Biochemist: This site on a cysteine hydrolase mixes loops with helices, and charged or polar groups with a few greasy ones. A binder has to cover the nonpolar patches while compensating the polar groups for the water it displaces. Which side chains suit such a surface?

The target sequence is: MEPIATNAALLIIDMQKGMADPTLGRRNNPDAEQHIQQLLNAWRQAQRPIIHVRHISRSGASVFRPGQPGCEFQDALHPLAHEHVVEKNVPDAFSATGLERWLHLRSIQQLVIVGVITNNSVESTARSGGNLGFDVIVAADACFTFDQTDLSGRLWAAEDVHALSLSNLAMDYARVFNTGELLDPCNPRCAF

The starting minibinder, 63 residues long, is: MREKIARVPGLSPEEKRRLVEAYEEFLEDEGLEDEPGIDGYEFMQWLKEKRPELAQRFDEAQR

Modelled complex:
């Protein structure tokens, strides 16, 4: 794998307290937060750009409403005072947020995306980033999703939802690696 | 940015005061006004260049 760019941005999607709500169901990747923390620590140490994305819901019943505890960033992943925060009302972190402009003004072309959920905000953001011409990487073991019932009533395991979402992204929008591959530039497991 | 500095529990009142003064200097040097949307990223980069020991303290106090 080629080295990560010196100004590659880490984009942490929706790691808010509401995502720990047990009513969301069974999830995959129980260690995703630890992997996100490893990437965050490495980005801070390398002084690379870090962008925290927070979803703000317009729904009156949502745990993501402004002022509700669910909207707050998780304590272990809380932004530092100088780290950039993007707020969004839709899954795509690029839509109507100024994120694209923020990145272009700083000549940032490579993104490493982590967070939740794989097949919604992560996928939507990665698709937009790829379409906009960014070099998008998704760290697979630093993302997670939940078991989901499809429109026919069939239950899909979180692992299958996650794998298919990332496989679709890898077709045209993003490259997919694990955290260890991103942190070890000498790792020969990268198939590029 | 002043409010975010004030909320950092690991900073002494003197360190908070020094950081706010540095932020004012940053705004003047860059020809900026303190408005919503001023990015802490540029302030931190400026601080690392102009006040490296204070930048180190600011970073450490947040961890």
């Amino acid at each position: 794998m080629e080295p990560i760019a010196t100004n590659a941005a880490l984009l942490i999607i929706d790691m808010q307290k509401g995502m720990a709500d047990p009513t969301l169901g069974r999830r995959n990747n129980p260690d995703a937060e630890q992997h996100i923390q490893q990437l965050l620590n490495a980005w801070r140490q390398a002084q690379r750009p870090i962008i925290h994305v927070r979803h703000i819901s317009r729904s009156g019943a949502s745990v993501f409403r402004p002022g509700q505890p669910g909207c707050e960033f998780q304590d272990a992943l809380h932004p530092l005072a100088h780290e950039h925060v993007v707020e969004k009302n839709v899954p795509d972190a690029f839509s109507a947020t100024g994120l694209e402009r923020w990145l272009h003004l700083r000549s940032i072309q490579q993104l490493v995306i982590v967070g939740v959920i794989t097949n919604n905000s992560v996928e939507s953001t990665a698709r937009s980033g790829g379409n906009l011409g960014f070099d998008v990487i998704v760290a697979a073991d630093a993302c997670f999703t939940f078991d989901q019932t499809d429109l026919s009533g069939r239950l899909w395991a979180a692992e299958d939802v996650h794998a298919l979402s990332l496989s679709n992204l890898a077709m045209d929008y993003a490259r997919v690696f694990n955290t260890g591959e991103l942190l070890d530039p000498c790792n020969p497991r990268c198939a590029f | 940015m002043r409010e975010k500095i004030a909320r950092v529990p690991g900073l002494s009142p003197e360190e908070k005061r020094r950081l706010v003064e540095a932020y004012e200097e940053f705004l003047e040097d860059e020809g900026l006004e303190d408005e919503p949307g001023i990015d802490g990223y540029e302030f931190m980069q400026w601080l690392k260049e102009k006040r490296p020991e204070l930048a180190q303290r600011f970073d450490e106090a947040q961890r």

Structural biologist: All the structures and binding changes here are computed predictions, not experimental observations.

Biochemist: After E42D, does the binder hold the target more or less avidly?

Structural biologist: More avidly, the prediction suggests. The starting design has no reliable modelled placement, whereas this one docks with Asp42, in the binder's third helix, forming a salt bridge to the target's Arg106. The shorter side chain may position the same charge better. This design becomes the baseline.

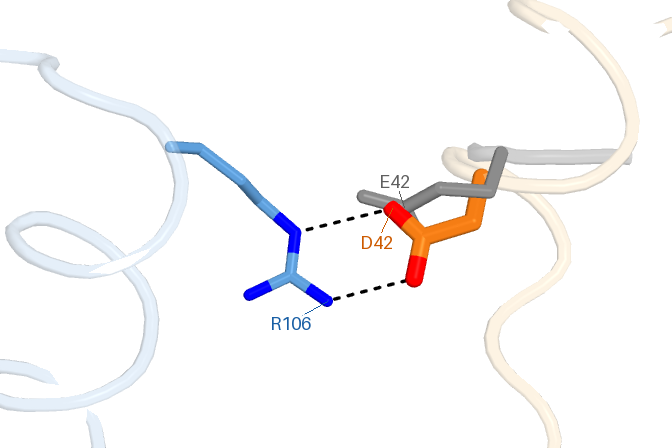
E42D beside target Arg106, with the old side chain gray, the new one orange and the target residue blue. In every panel, a dashed line is a polar contact in that particular model; a bond that most other predictions lack is treated as absent in the text.

Biochemist: True or false: adding K48L makes binding less tight than in the baseline.

Structural biologist: False; it is predicted to be tighter. Both lysine and leucine at this third-helix position rest against the target's Gln47. Elsewhere, binder Phe58 gains contact with target His82, and binder Asp59 gains a hydrogen bond to Gln47. Leucine may help the neighbouring helix settle. The baseline now carries E42D+K48L.

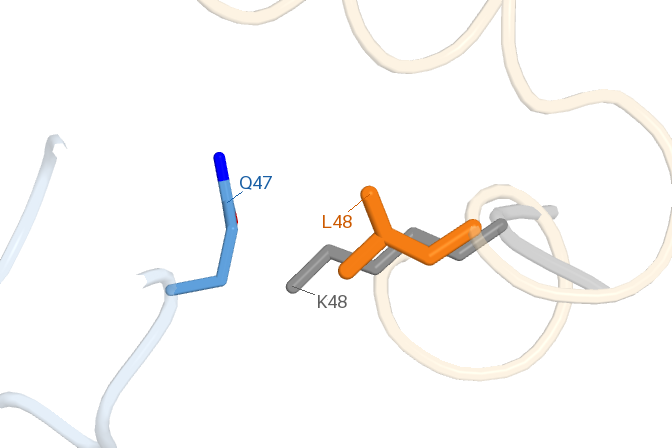
K48L beside target Gln47.

Biochemist: Is M44S an upgrade over that baseline?

Structural biologist: No, it is a large predicted downgrade. Met44, in the binder's third helix, lies against the target's His82. Serine still touches that residue, but binder Asp59 loses its hydrogen bond to target Gln47. A small hydroxyl side chain probably cannot replace methionine's long nonpolar surface.

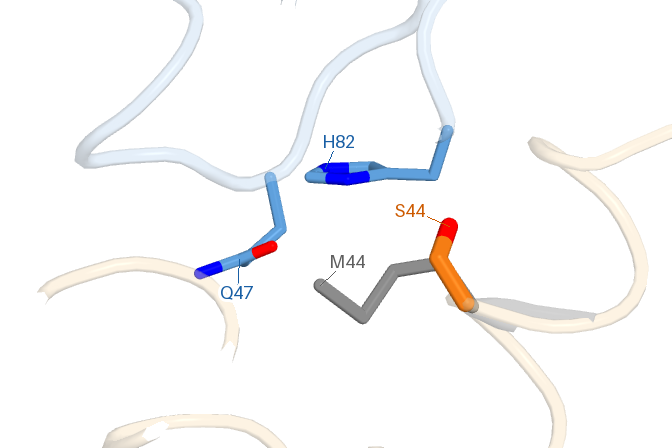
M44S with target Gln47 and His82.

Biochemist: Is L48R predicted to improve on the baseline?

Structural biologist: No, they come out roughly equal. Arginine meets the target's Gln47 as leucine does, perhaps through its hydrocarbon stem. Binder Phe58 loses touch with target His82, and binder Asp59 loses its bond to Gln47, so those contacts seem dispensable here. Leu48 stays in the baseline.

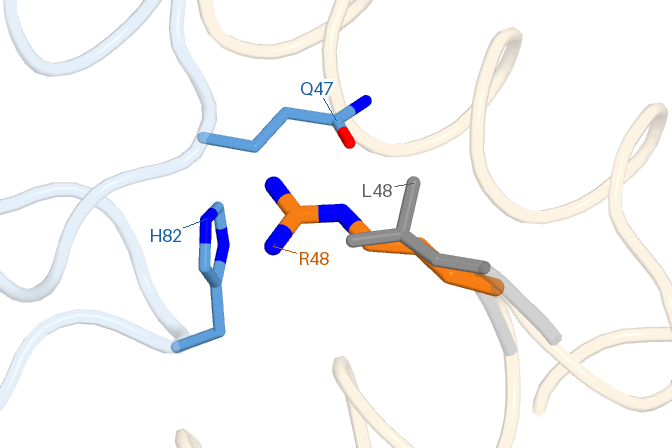
L48R with target Gln47 and His82.

Biochemist: Does Q62Y enhance binding?

Structural biologist: No, it sharply reduces predicted binding. Gln62, in the binder's fourth helix, nestles against target Leu80 and Ala81, and hydrogen-bonds to the Ala81 backbone and to His82. Tyrosine keeps only the Leu80 contact. Binder Tyr41 also loses its backbone-to-backbone hydrogen bond with His82, and binder Arg63 leaves Leu80. The bulky ring apparently fits this loop poorly.

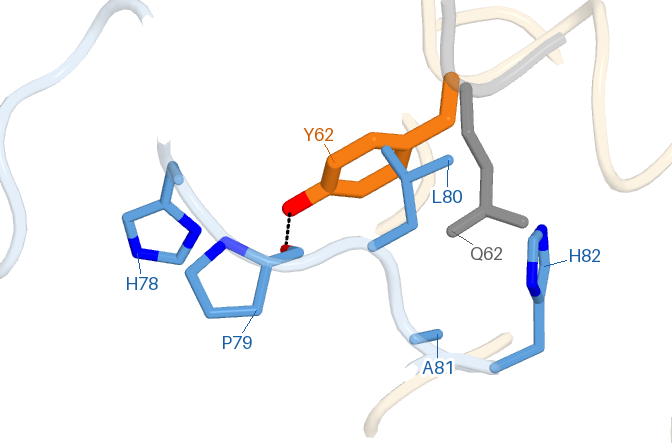
Q62Y with target His78, Pro79, Leu80, Ala81 and His82.

Biochemist: After F58V, is binding more or less avid?

Structural biologist: Much less avid, by prediction. Phe58, in the binder's fourth helix, lies against target Ala81 and His82. With valine, the binder has no dependable placement, so there are no new contacts to compare. A short, branched side chain presumably cannot span the surface that the ring covers.

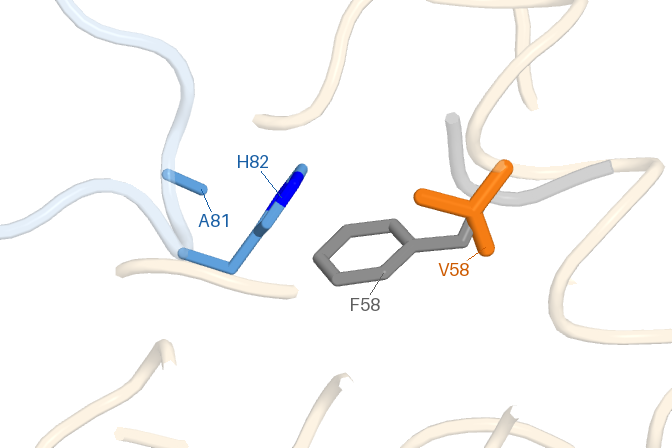
F58V laid onto the earlier design's pose, with target Ala81 and His82.

Biochemist: True or false: the Q62M design binds less tightly than the baseline.

Structural biologist: True, far less tightly in the model. Methionine touches target Leu80, Ala81 and His82 but makes neither of glutamine's hydrogen bonds. Binder Phe58 also comes away from Ala81 and His82, and binder Arg63 from Leu80. Similar length seems insufficient without the amide.

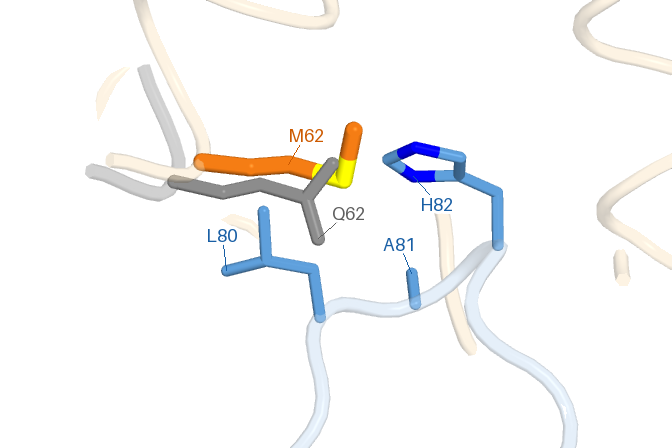
Q62M with target Leu80, Ala81 and His82.

Biochemist: Is Q45S an upgrade?

Structural biologist: No, it is a computed downgrade. Gln45, in the binder's third helix, only grazes target Gln47, and serine makes no consistent contact with the target. So small a difference in contacts does not readily explain the result.

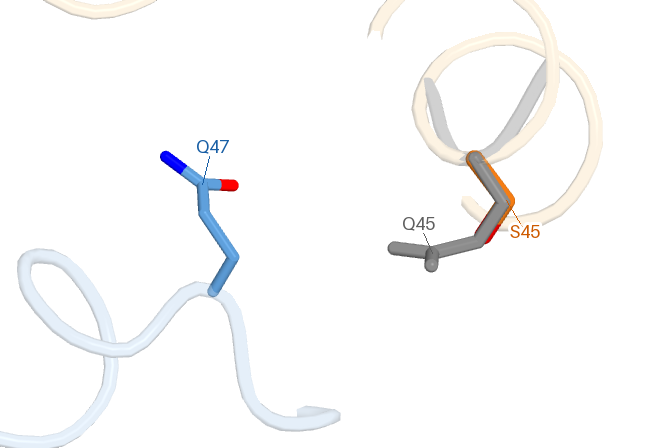
Q45S beside target Gln47.

Biochemist: Is D42L expected to be an improvement?

Structural biologist: No, a step backward. Leucine still leans on target Arg106 but cannot form aspartate's salt bridge. Binder Gln45 gains a hydrogen bond to the target's Gln47 backbone, while binder Asp39 and Asp59 lose theirs to target His84 and Gln47, respectively, and binder Arg63 leaves target Leu80. Charge pairing likely suits this spot better than nonpolar contact.

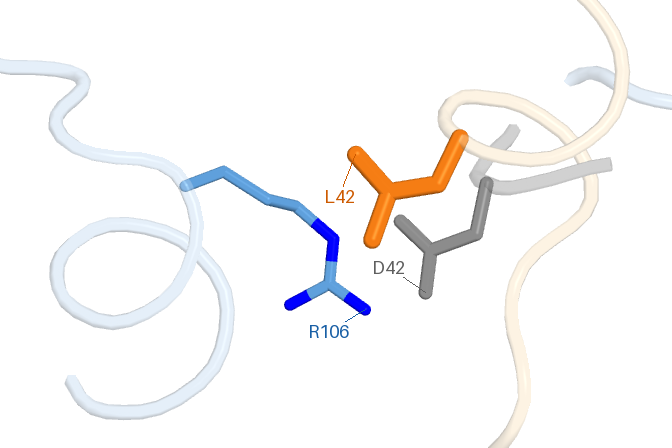
D42L beside target Arg106.

Biochemist: Does M44Q enhance binding?

Structural biologist: No, modelled binding falls. Glutamine keeps the contact with target His82 and adds a hydrogen bond to target Gln47, and binder Asp59 now touches His82 too. Taken with serine, this suggests that the position prefers a nonpolar side chain. The new bond may not repay the cost of stripping water from an amide.

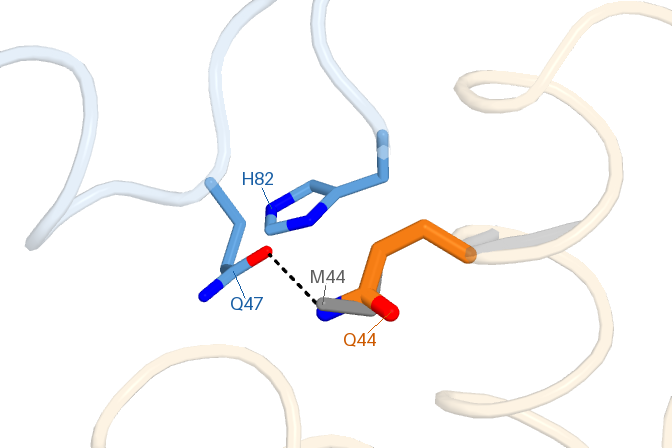
M44Q with target Gln47 and His82.

Biochemist: With L48F, does the binder hold on more or less avidly?

Structural biologist: Less avidly, according to the prediction. Phenylalanine keeps leucine's contact with target Gln47, but binder Phe58 parts from target His82 and binder Asp59 loses its bond to Gln47. Arginine causes the same losses without a penalty, so they cannot be the whole explanation. A rigid ring may simply be harder to accommodate.

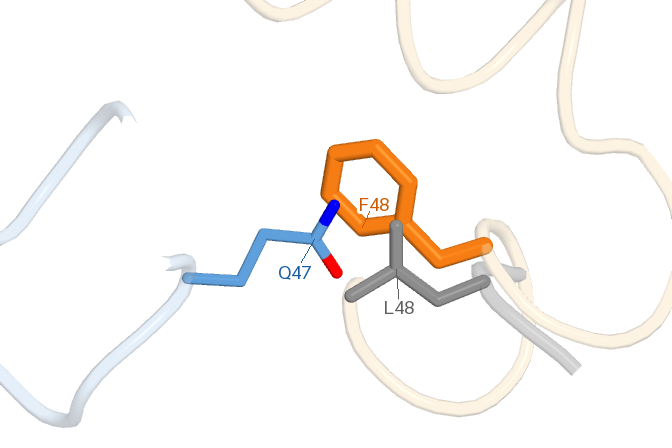
L48F beside target Gln47.

Biochemist: True or false: Q62D loosens binding relative to the baseline.

Structural biologist: True, predicted binding is weaker. Aspartate keeps the contact with target Leu80 and the hydrogen bond to the Ala81 backbone, but gives up the packing against Ala81 and the bond to His82. Binder Asp59 switches its hydrogen bond from target Gln47 to His82, and binder Asp39 loses its salt bridge to target Arg106. Glutamine's reach and its ability to both donate and accept hydrogen bonds probably matter together.

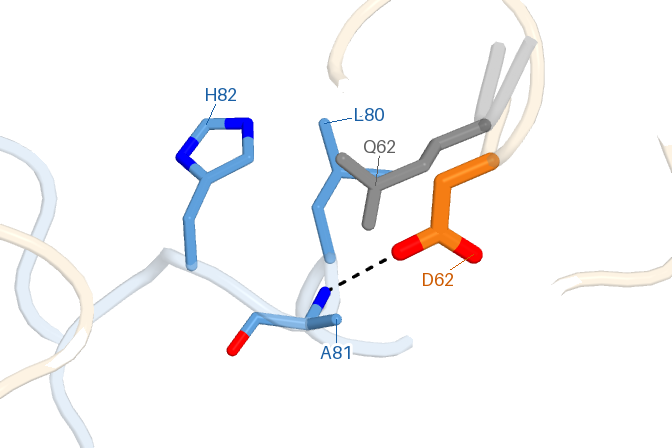
Q62D with target Leu80, Ala81 and His82.

Biochemist: Is D39N an upgrade over the baseline?

Structural biologist: Yes, a large predicted upgrade. Asp39, at the start of the binder's third helix, hydrogen-bonds to target His84 and Trp102, lies against Trp102 and Arg106, and forms a salt bridge with Arg106. Asparagine merely brushes Arg106, and the binder's backbone takes over: Gly37 bonds to His84, and Ile38 to Trp102 and Arg106. Binder Tyr41 loses contact with Arg106, and binder Arg63 with target Leu80. Removing the charge may let the binder's loop seat more favorably. The baseline becomes D39N+E42D+K48L.

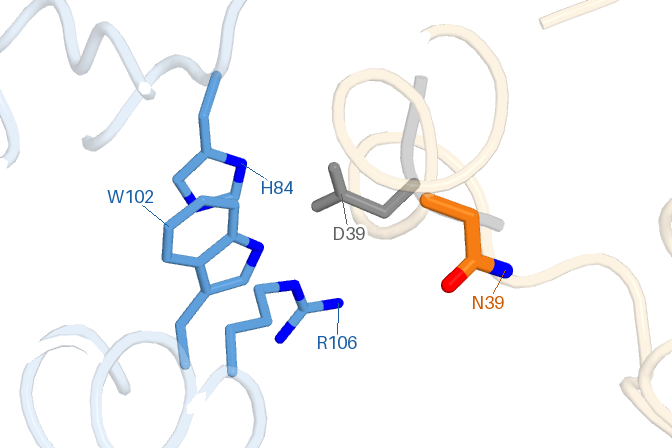
D39N with target His84, Trp102 and Arg106.

Biochemist: On this new baseline, is L48F predicted to be an improvement?

Structural biologist: No, a long step backward. Leucine rests on target Gln47, while the phenylalanine design cannot be placed with confidence. No new contacts are available to explain it, but the ring is disfavored in both backgrounds.

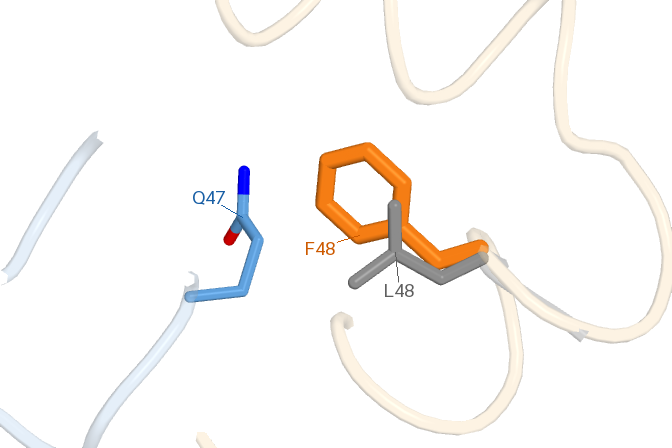
L48F laid onto the earlier design's pose, beside target Gln47.

Biochemist: Does Q45F enhance binding?

Structural biologist: No, it greatly reduces computed binding. In this baseline, binder Gln45 hydrogen-bonds to the backbone of target Gln47. Phenylalanine's side chain cannot do that, and the design has no convincing docked arrangement. Lost bonding, added bulk or both could be responsible.

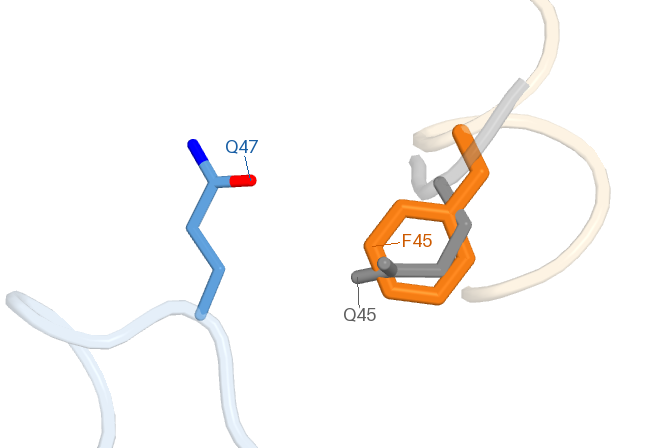
Q45F beside target Gln47.

Biochemist: Which design comes out best overall?

Structural biologist: The one carrying D39N+E42D+K48L. It is predicted to bind far better than the start, with a confidently modelled interface.

Its sequence is: MREKIARVPGLSPEEKRRLVEAYEEFLEDEGLEDEPGINGYDFMQWLLEKRPELAQRFDEAQR

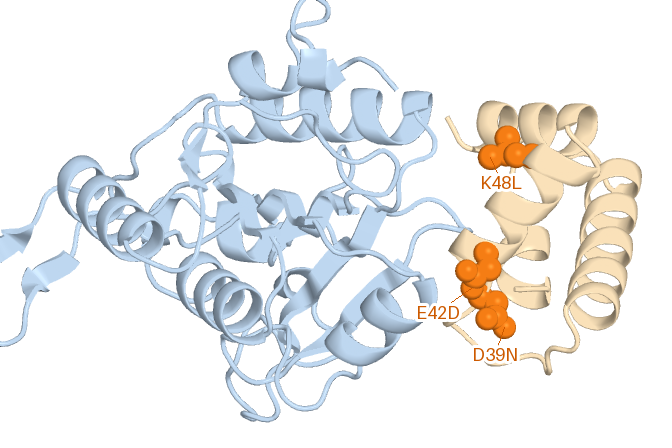
The whole final complex, with the target pale blue, the binder pale orange and the side chains changed by D39N+E42D+K48L as orange spheres.

Biochemist: What does this target want from a binder?

Structural biologist: The predictions favor nonpolar packing combined with well-placed hydrogen bonds, many involving backbone. The target loop from Leu80 to His82 is best served by the binder's long, nonpolar Met44, aromatic Phe58 and amide-bearing Gln62. Binder Tyr41 pairs backbones with His82 and covers target Pro49 and Trp102, while binder Met1 and Lys4 touch His82 and Ala81, though no change tests those three positions.

Around target His84, Trp102 and Arg106, the predictions favor a short acid at binder position 42 and neutral asparagine at 39, with the backbone of binder Gly37 and Ile38 supplying hydrogen bonds. At target Gln47, they favor the binder's Gln45 and a leucine at 48, where arginine does about as well in the one background tried.

They argue against aromatic rings at binder positions 45, 48 and 62, smaller side chains at 44, 45 and 58, polar replacements for Met44, and giving up the charge of Asp42 or the amide of Gln62.